User: The target is a type II toxin-antitoxin system mRNA interferase toxin of the RelE/StbE family.

Target sequence: MRVRWLALALRDLEGITDYIAQDSPGAALRMADRIELCVQGLERHPEQGRAGRVSSTRELVVTSTPYLVVYRLNTQSVDILRVLHGAQQWPPGGS

Starting antibody Fv, numbered sequentially along each chain: VH: EVQLVQSGAEVKKPGESLRISCKGSGYTLIHKFMEWVRQMPGKGLEWMGDIFPQYSYTNYSPSFQGHVTISADKSISTAYLQWSSLKASDTAMYYCARSTSLARYTLAYWGQGTLVTVSS VL: DIVMTQTPLSLPVTPGEPASISCKSSQSLYDELRDNNRLTWYLQKPGQSPQLLIYWASNRESGVPDRFSGSGSGTDFTLKISRVEAEDVGVYYCQNVGNEIFTFGQGTKLEIK

Here is the predicted structure of the unmutated complex.
């Protein structure tokens, strides 16, 4: 299945790398690489995430990181919806 | 420190092609949206669109969709704005801009602008 | 698309007096995930690139004088300058940053007099 990054997920990735780069530019690049590599694994194993807190979504923990990928399976693609820190509220508004 | 350096002013005729550039400094530039903004002479700011260089993911304002092409070369941290056929109405100042980590979508860094003049 | 409407479009102000600029959006700019409003204010001084003043409706950017303040929520936002100084001359823009497509207001030209 083809992996598709949606706009909000790319904005999430942008925010994560910006945050880490304030202290360590090298660590920011390594974190981005981990998240992207983990997401790429969904191409061959799209079902490896757990059932998501939001209906019709799945969640994949990025191994050895505090980050969580929220995604959706379609017939031809894996859509990456969000990349969240595990402490972030999800879904918005407390449900 | 983020700095955005744009290519120099251009004087063109209608129907000619043009590509202007915006080169960023900073080591995470491939993971950042680069925004393009037009300002026609004596007029306000208009958001044209943006790109996320790592995936070549582009968004366009409906007013500019199909009129310009936004692209990037992530190996040299450079974004491009391109016209295949310029019109006199493309005469404007063009800015690139990008956000800070604490104020996402907020354009904290702006290039110096590229003046494009299209006249017969 | 979200339409951003600024009033007034021209704002002559006597130095030392307050100024107030309104920005209204055609749709709510509330960001449920972050519990903030995705509205940004810029100043473009004559002959310069725009500069960031206020982000998330009410947060001053580093280095912006405290005489500038932003307020509002949802669809109605206000930029206030408590005491206008000569260096505040320029065009003020609000910008919607709440969706994938961003839009600017028309601008408010602040002039001394």
């Amino acid at each position: 299945m083809r992996v598709r990054w949606l706009a909000l997920a790319l904005r999430d990735l942008e925010g994560i790398t910006d945050y880490i780069a304030q202290d360590s530019p090298g660590a920011a690049l390594r974190m981005a690489d981990r998240i992207e590599l983990c997401v790429q694994g969904l191409e061959r194993h799209p079902e490896q995430g757990r059932a998501g807190r939001v209906s019709s979504t799945r969640e994949l923990v990025v191994t050895s990181t505090p980050y969580l990928v929220v995604y959706r399976l379609n017939t031809q693609s894996v859509d990456i919806l969000r990349v969240l820190h595990g402490a972030q509220q999800w879904p918005p508004g407390g449900s | 420190e983020v700095q955005l350096v744009q290519s120099g002013a251009e004087v063109k005729k209608p129907g000619e092609s043009l590509r202007i550039s915006c080169k960023g400094s900073g080591y995470t530039l491939i993971h950042k949206f680069m925004e393009w903004v037009r300002q026609m002479p004596g007029k306000g700011l208009e958001w044209m669109g943006d790109i996320f260089p790592q995936y070549s993911y582009t968004n366009y304002s409906p007013s500019f969709q199909g009129h310009v092409t936004i692209s990037a070369d992530k190996s040299i941290s450079t974004a491009y704005l391109q016209w295949s056929s310029l019109k006199a109405s493309d005469t404007a100042m063009y800015y690139c801009a990008r956000s800070t980590s604490l104020a996402r979508y907020t354009l904290a860094y702006w290039g110096q602008g590229t003046l494009v003049t299209v006249s017969s | 698309d979200i339409v951003m409407t600024q009033t007034p479009l021209s704002l002559p102000v006597t130095p030392g007096e307050p100024a107030s600029i309104s920005c209204k959006s055609s749709q709510s700019l509330y960001d449920e995930l972050r519990d903030n409003n995705r509205l940004t204010w810029y100043l473009q001084k004559p002959g310069q690139s725009p500069q960031l003043l206020i982000y998330w409706a009410s947060n001053r950017e580093s280095g912006v004088p405290d005489r500038f303040s932003g307020s509002g929520s949802g669809t109605d936002f206000t930029l206030k300058i408590s005491r206008v100084e000569a260096e505040d001359v320029g065009v003020y823009y609000c910008q919607n940053v709440g969706n994938e497509i961003f839009t600017f207001g028309q601008g408010t030209k602040l002039e001394i007099k």

Model: All structures and binding outcomes here are computer predictions, not measurements.

User: What does heavy-chain K32I+F52H do in the first trial?

Model: Lys32 forms salt bridges with target Glu14 and Asp18, while Phe52 rests against target Leu10. The pair is expected to reduce affinity sharply, so the starting design remains the template. No reliable binding pose emerges. Losing the salt bridges is a plausible cause, but the substitutions cannot be judged separately.

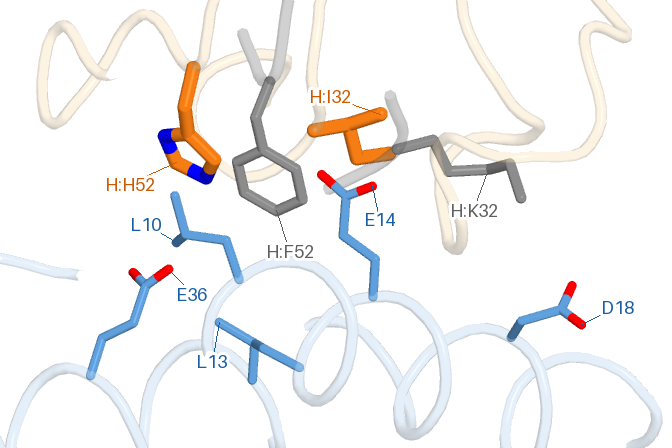
Heavy-chain K32I+F52H near target Leu10, Glu14 and Asp18, with old side chains gray, new ones orange and target residues blue. Throughout, dashed lines are the polar contacts of just the one model drawn; the description keeps to bonds found in a majority of the models.

User: What about heavy-chain H31Y+F33L?

Model: His31 touches target Thr17 and Ala32 and hydrogen-bonds to Glu36. Phe33 lies against target Leu10, Arg11 and Glu14, with a backbone hydrogen bond to Glu14. Affinity is expected to be enhanced, and this becomes the template. Tyr31 meets target Thr17, Ala21 and Leu29, while Leu33 keeps the old contacts. The antibody shifts, letting heavy-chain Tyr55 bond to the backbone of target Ala32. The smaller leucine may permit a better seating.

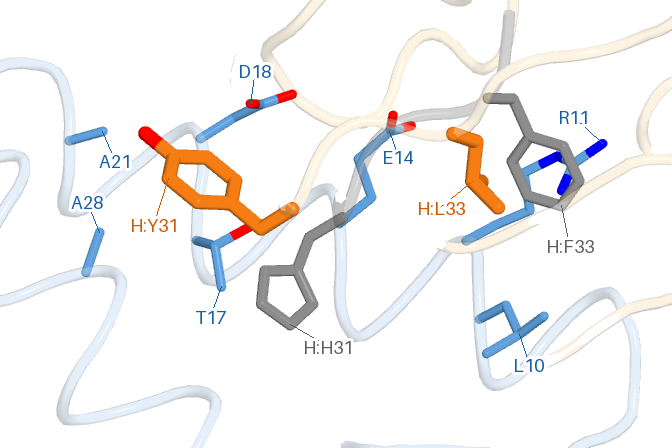
Heavy-chain H31Y+F33L with target Leu10, Arg11, Glu14, Thr17 and Ala21.

User: And heavy-chain Y105W?

Model: Tyr105 leans on target Arg11 and hydrogen-bonds to Asp12. Tryptophan is expected to enhance affinity and is carried forward. It gives up the Asp12 bond but covers target Leu8 as well as Arg11, and bonds to the Arg11 backbone. Its broader ring probably buries more nonpolar surface.

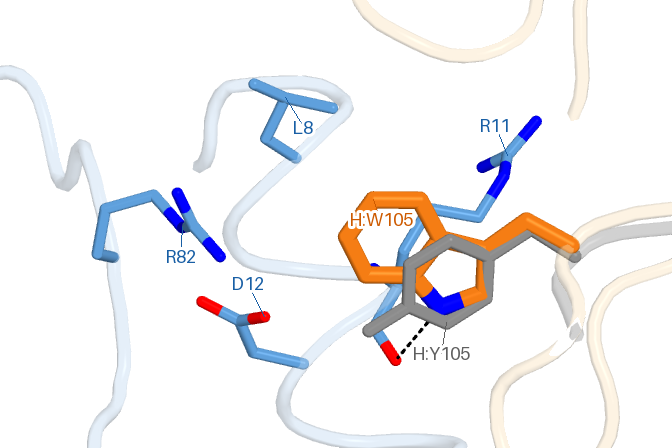
Heavy-chain Y105W beside target Leu8, Arg11 and Asp12.

User: How does heavy-chain L33F fare?

Model: Leu33 sits against target Leu10, Arg11 and Glu14. Restoring phenylalanine alone is expected to reduce affinity greatly, so leucine stays. The local contacts survive, but the antibody moves, and heavy-chain Lys32 and Phe52 lose their packing against target Glu14. The ring seems too bulky to let its neighbors settle on this helix.

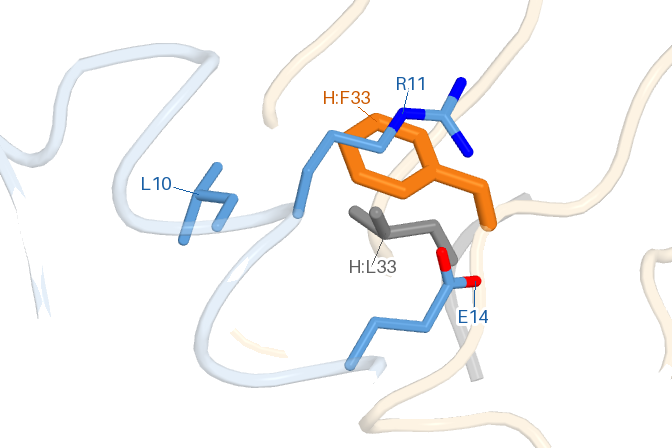
Heavy-chain L33F with target Leu10, Arg11 and Glu14.

User: What happens with heavy-chain W105E + light-chain F102Y?

Model: Both original rings contact target Leu8 and Arg11, and light-chain Phe102 also reaches Ala7. A large reduction in affinity is expected, and the template stands. Each new residue touches only Arg11, and heavy-chain Asp50 loses its salt bridge to that arginine. Uncovering the nonpolar patch likely outweighs any benefit from another nearby acid.

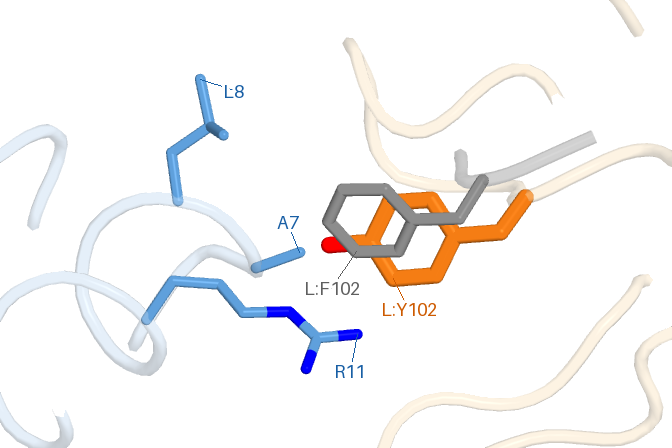
Light-chain F102Y beside target Ala7, Leu8 and Arg11.

User: And heavy-chain D50I + light-chain E100D?

Model: Asp50 pairs with target Arg11. Glu100 lies along target Leu6, Ala7 and Leu8, bonding to the backbone of the latter two. This combination is expected to reduce affinity and is dropped. Ile50 only grazes the target, while Asp100 retains just the Leu6 contact and the Leu8 bond. Both the missing charge and aspartate's shorter reach could contribute.

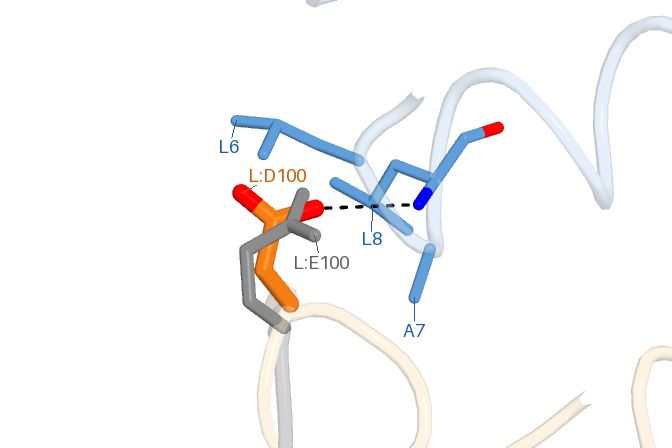
Light-chain E100D alongside target Leu6, Ala7 and Leu8.

User: What comes of heavy-chain Y57R+L102P?

Model: Tyr57 contacts target Trp5, Leu10 and Glu36, hydrogen-bonding to the last. Leu102 touches target Gln22 and makes a backbone bond to Asp18. Expected affinity drops steeply, so neither is kept. The complex is too uncertain to read new contacts from. Arginine may suit the partly nonpolar patch poorly, and proline, lacking a backbone NH, may disturb the loop's bonding.

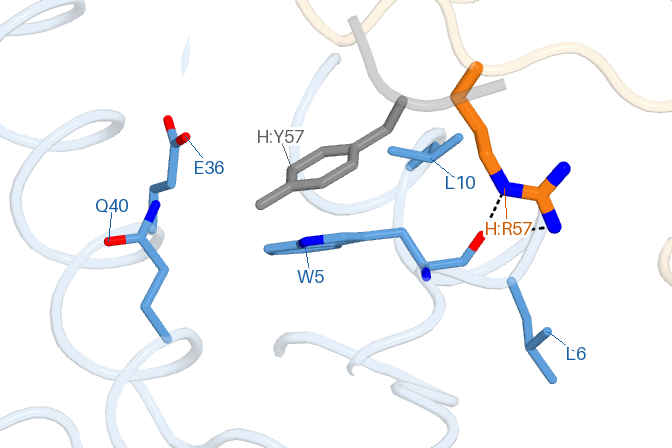
Heavy-chain Y57R near target Trp5, Leu10 and Glu36.

User: How about heavy-chain F52Y+S101G?

Model: Phe52 covers target Leu10, Leu13 and Glu14, whereas Ser101 just brushes Asp18. Together the substitutions are expected to enhance affinity, and both join the template. Tyr52 covers the same residues, and Gly101 makes only glancing contact with target Glu14 and Asp18. The contacts do not explain the gain.

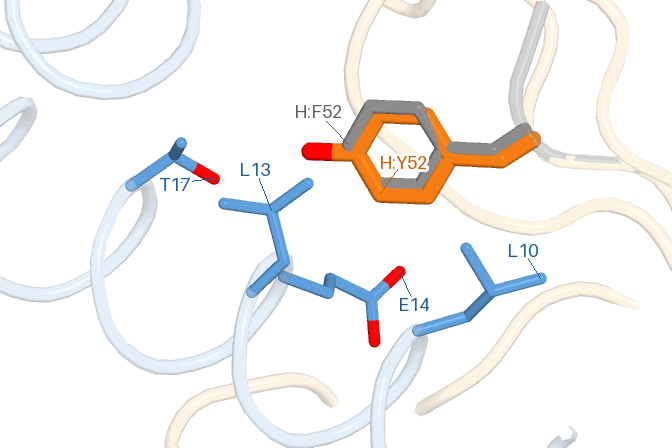
Heavy-chain F52Y with target Leu10, Leu13, Glu14 and Thr17.

User: What does heavy-chain L33F do on this template?

Model: Leu33 still meets target Leu10, Arg11 and Glu14. The substitution is again expected to reduce affinity strongly and is discarded. Phe33 holds those contacts, but the pose changes, pulling heavy-chain Tyr52 off target Leu13 and Glu14 and breaking heavy-chain Tyr55's bond to target Ala32. Crowding remains the likely cause.

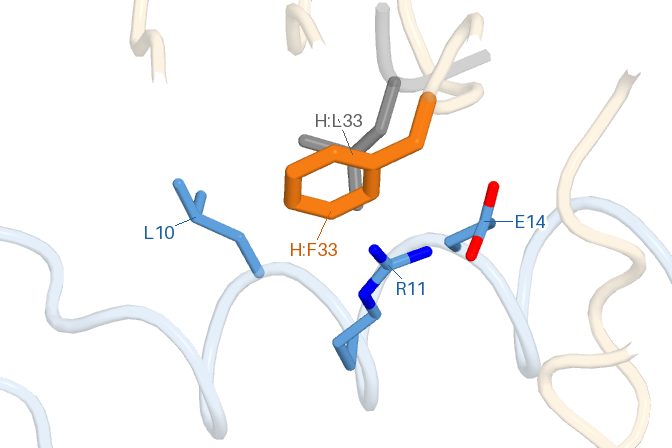
Heavy-chain L33F beside target Leu10, Arg11 and Glu14.

User: And heavy-chain W105T?

Model: Trp105 spans target Leu8 and Arg11. Reduced affinity is expected, so tryptophan remains. Threonine reaches only Arg11, and light-chain Glu100 loses its bonds to the target backbone. A new salt bridge between light-chain Asp31 and target Arg82 apparently cannot make up for the missing ring.

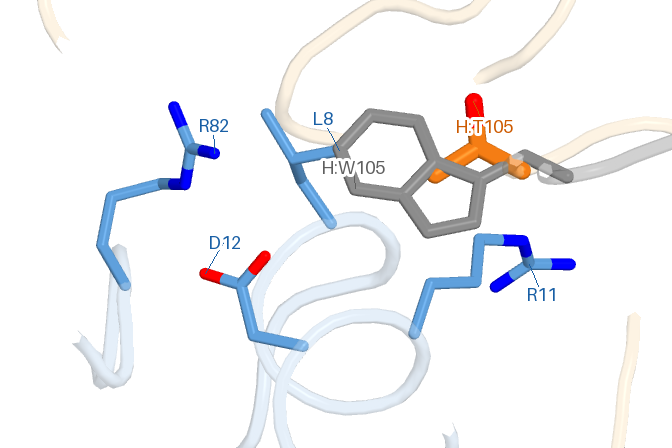
Heavy-chain W105T near target Leu8, Arg11 and Arg82.

User: What about heavy-chain A103G?

Model: Ala103 hardly reaches target Gly15. Predicted affinity is essentially unchanged, and the template keeps alanine. Glycine makes no lasting contact, suggesting that the methyl group contributes little.

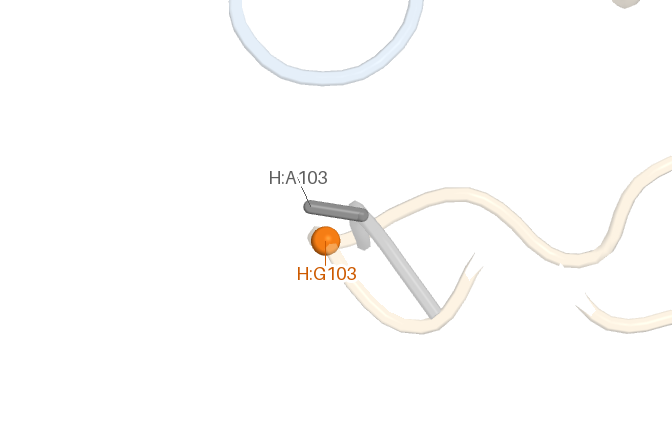
Heavy-chain A103G, with no target residue near enough to show.

User: How does heavy-chain L33F+S99D turn out?

Model: Leu33 nestles against target Leu10, Arg11 and Glu14, and Ser99 hydrogen-bonds to that glutamate. The pair is expected to reduce affinity severely and is not adopted. Phe33 keeps its contacts, but the antibody shifts and heavy-chain Tyr52 again leaves target Leu13 and Glu14. Asp99 puts a negative charge beside Glu14, which may add repulsion, although Phe33 alone already brings a large predicted loss.

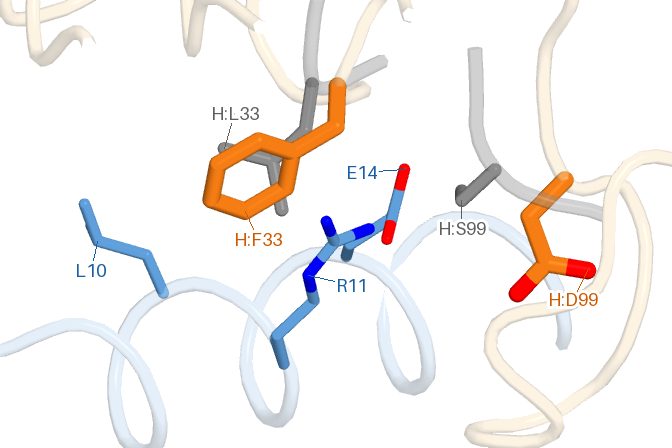
Heavy-chain L33F+S99D with target Leu10, Arg11 and Glu14.

User: What follows from heavy-chain L102F+A103G?

Model: Leu102 rests on target Asp18 and makes a backbone bond to it, while Ala103 skims Gly15. This trial is expected to enhance affinity, giving a new template. Phe102 preserves the bond and extends over target Tyr19 and Gln22, though heavy-chain Lys32 and Ser99 lose contacts with target Glu14. Since A103G alone is neutral, the ring's wider coverage probably supplies the gain.

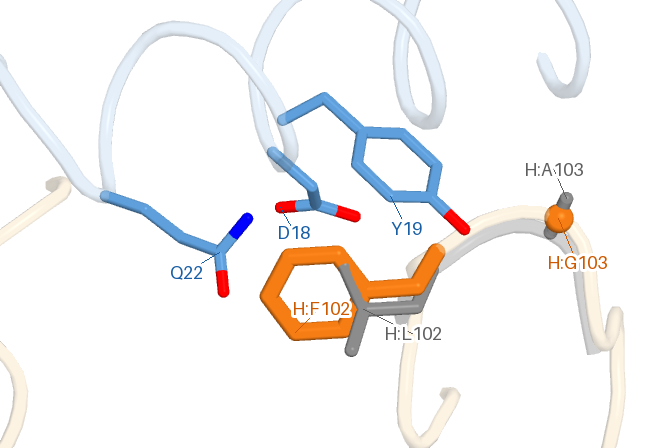
Heavy-chain L102F+A103G beside target Asp18, Tyr19 and Gln22.

User: And heavy-chain Y55M?

Model: Tyr55 touches target Ala32 and Glu36, and hydrogen-bonds to the Asp33 side chain and the backbone of Ala32 and Asp33. Methionine is expected to reduce affinity, so tyrosine stays. Only the Glu36 contact survives, and heavy-chain Gln54 also loses its bond to target Asp33. This polar network likely depends on the tyrosine hydroxyl.

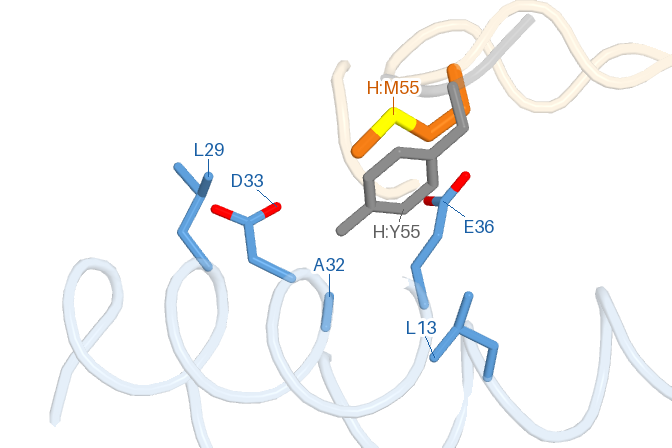
Heavy-chain Y55M near target Ala32, Asp33 and Glu36.

User: What does heavy-chain L29A+L33F do?

Model: Heavy-chain Leu29 contacts the target's Thr17 and Leu29, and Leu33 contacts its Leu10, Arg11 and Glu14. Affinity is expected to fall substantially, leaving the template as it is. Ala29 loses touch with the target, Phe33 bonds to Glu14 without packing against it, and heavy-chain Tyr52 loses contacts as the pose moves. Phenylalanine could account for the drop, so alanine's share is unclear.

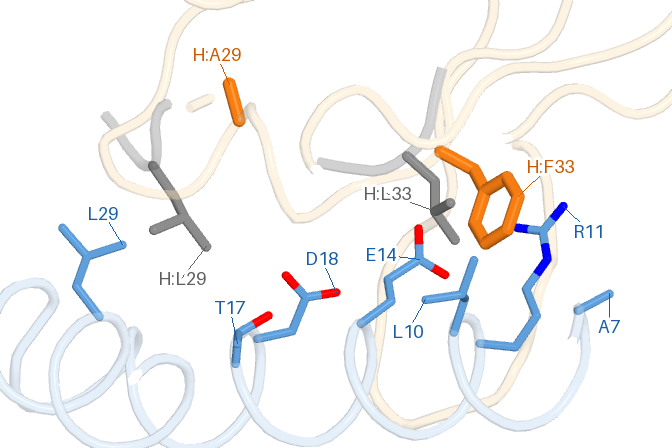
Heavy-chain L29A+L33F with target Leu10, Arg11, Glu14, Thr17 and Leu29.

User: How about heavy-chain F102I?

Model: Phe102 lies across target Asp18, Tyr19 and Gln22, with a backbone bond to Asp18. Isoleucine is expected to reduce affinity and is set aside. It touches the same residues but loses that bond, even as heavy-chain Lys32 and Ser99 regain contacts with target Glu14. Branching close to the backbone may hinder a geometry that leucine and phenylalanine both allow.

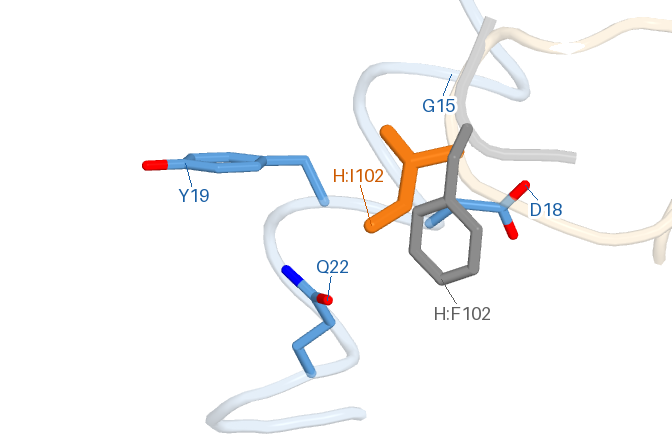
Heavy-chain F102I beside target Asp18, Tyr19 and Gln22.

User: Which design is best overall, and what does this target want?

Model: The best carries heavy-chain H31Y+F33L+F52Y+S101G+L102F+A103G+Y105W with the original light chain, and its predicted affinity is far above the starting design's.

Its sequence is: VH: EVQLVQSGAEVKKPGESLRISCKGSGYTLIYKLMEWVRQMPGKGLEWMGDIYPQYSYTNYSPSFQGHVTISADKSISTAYLQWSSLKASDTAMYYCARSTGFGRWTLAYWGQGTLVTVSS VL: DIVMTQTPLSLPVTPGEPASISCKSSQSLYDELRDNNRLTWYLQKPGQSPQLLIYWASNRESGVPDRFSGSGSGTDFTLKISRVEAEDVGVYYCQNVGNEIFTFGQGTKLEIK

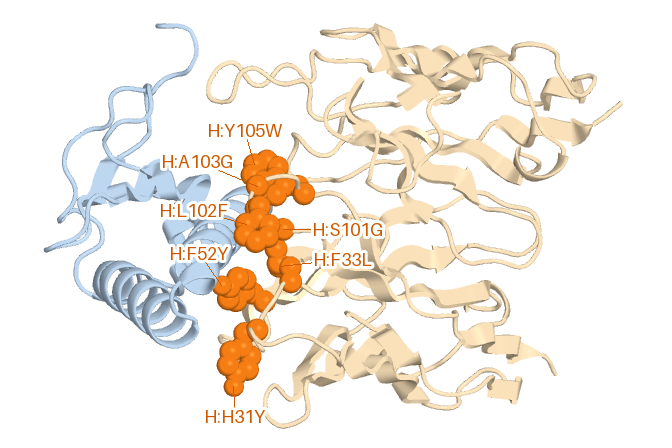
The whole final complex, with the target pale blue, the antibody pale orange and side chains that differ from the start as orange spheres.

The predictions favor nonpolar coverage of the target helix from Ala7 to Gln22. That means leucine at heavy-chain 33 and aromatic rings around it: heavy-chain Trp105 and light-chain Phe102 over target Leu8 and Arg11, heavy-chain Tyr52 over Leu10 and Leu13, and heavy-chain Phe102 over Tyr19 and Gln22.

They also favor keeping polar partners, although most are tested only in pairs or not at all. Heavy-chain Glu35 and Asp50 balance target Arg11, heavy-chain Lys32 pairs with Asp18, and light-chain Glu100 reaches the backbone of Ala7 and Leu8. Heavy-chain Tyr55 and Tyr57 supply hydrogen bonds around target Asp33 and Glu36.

The clearest thing to avoid is phenylalanine at heavy-chain 33. Elsewhere on that chain, the predictions disfavor threonine at 105, methionine at 55 and isoleucine at 102.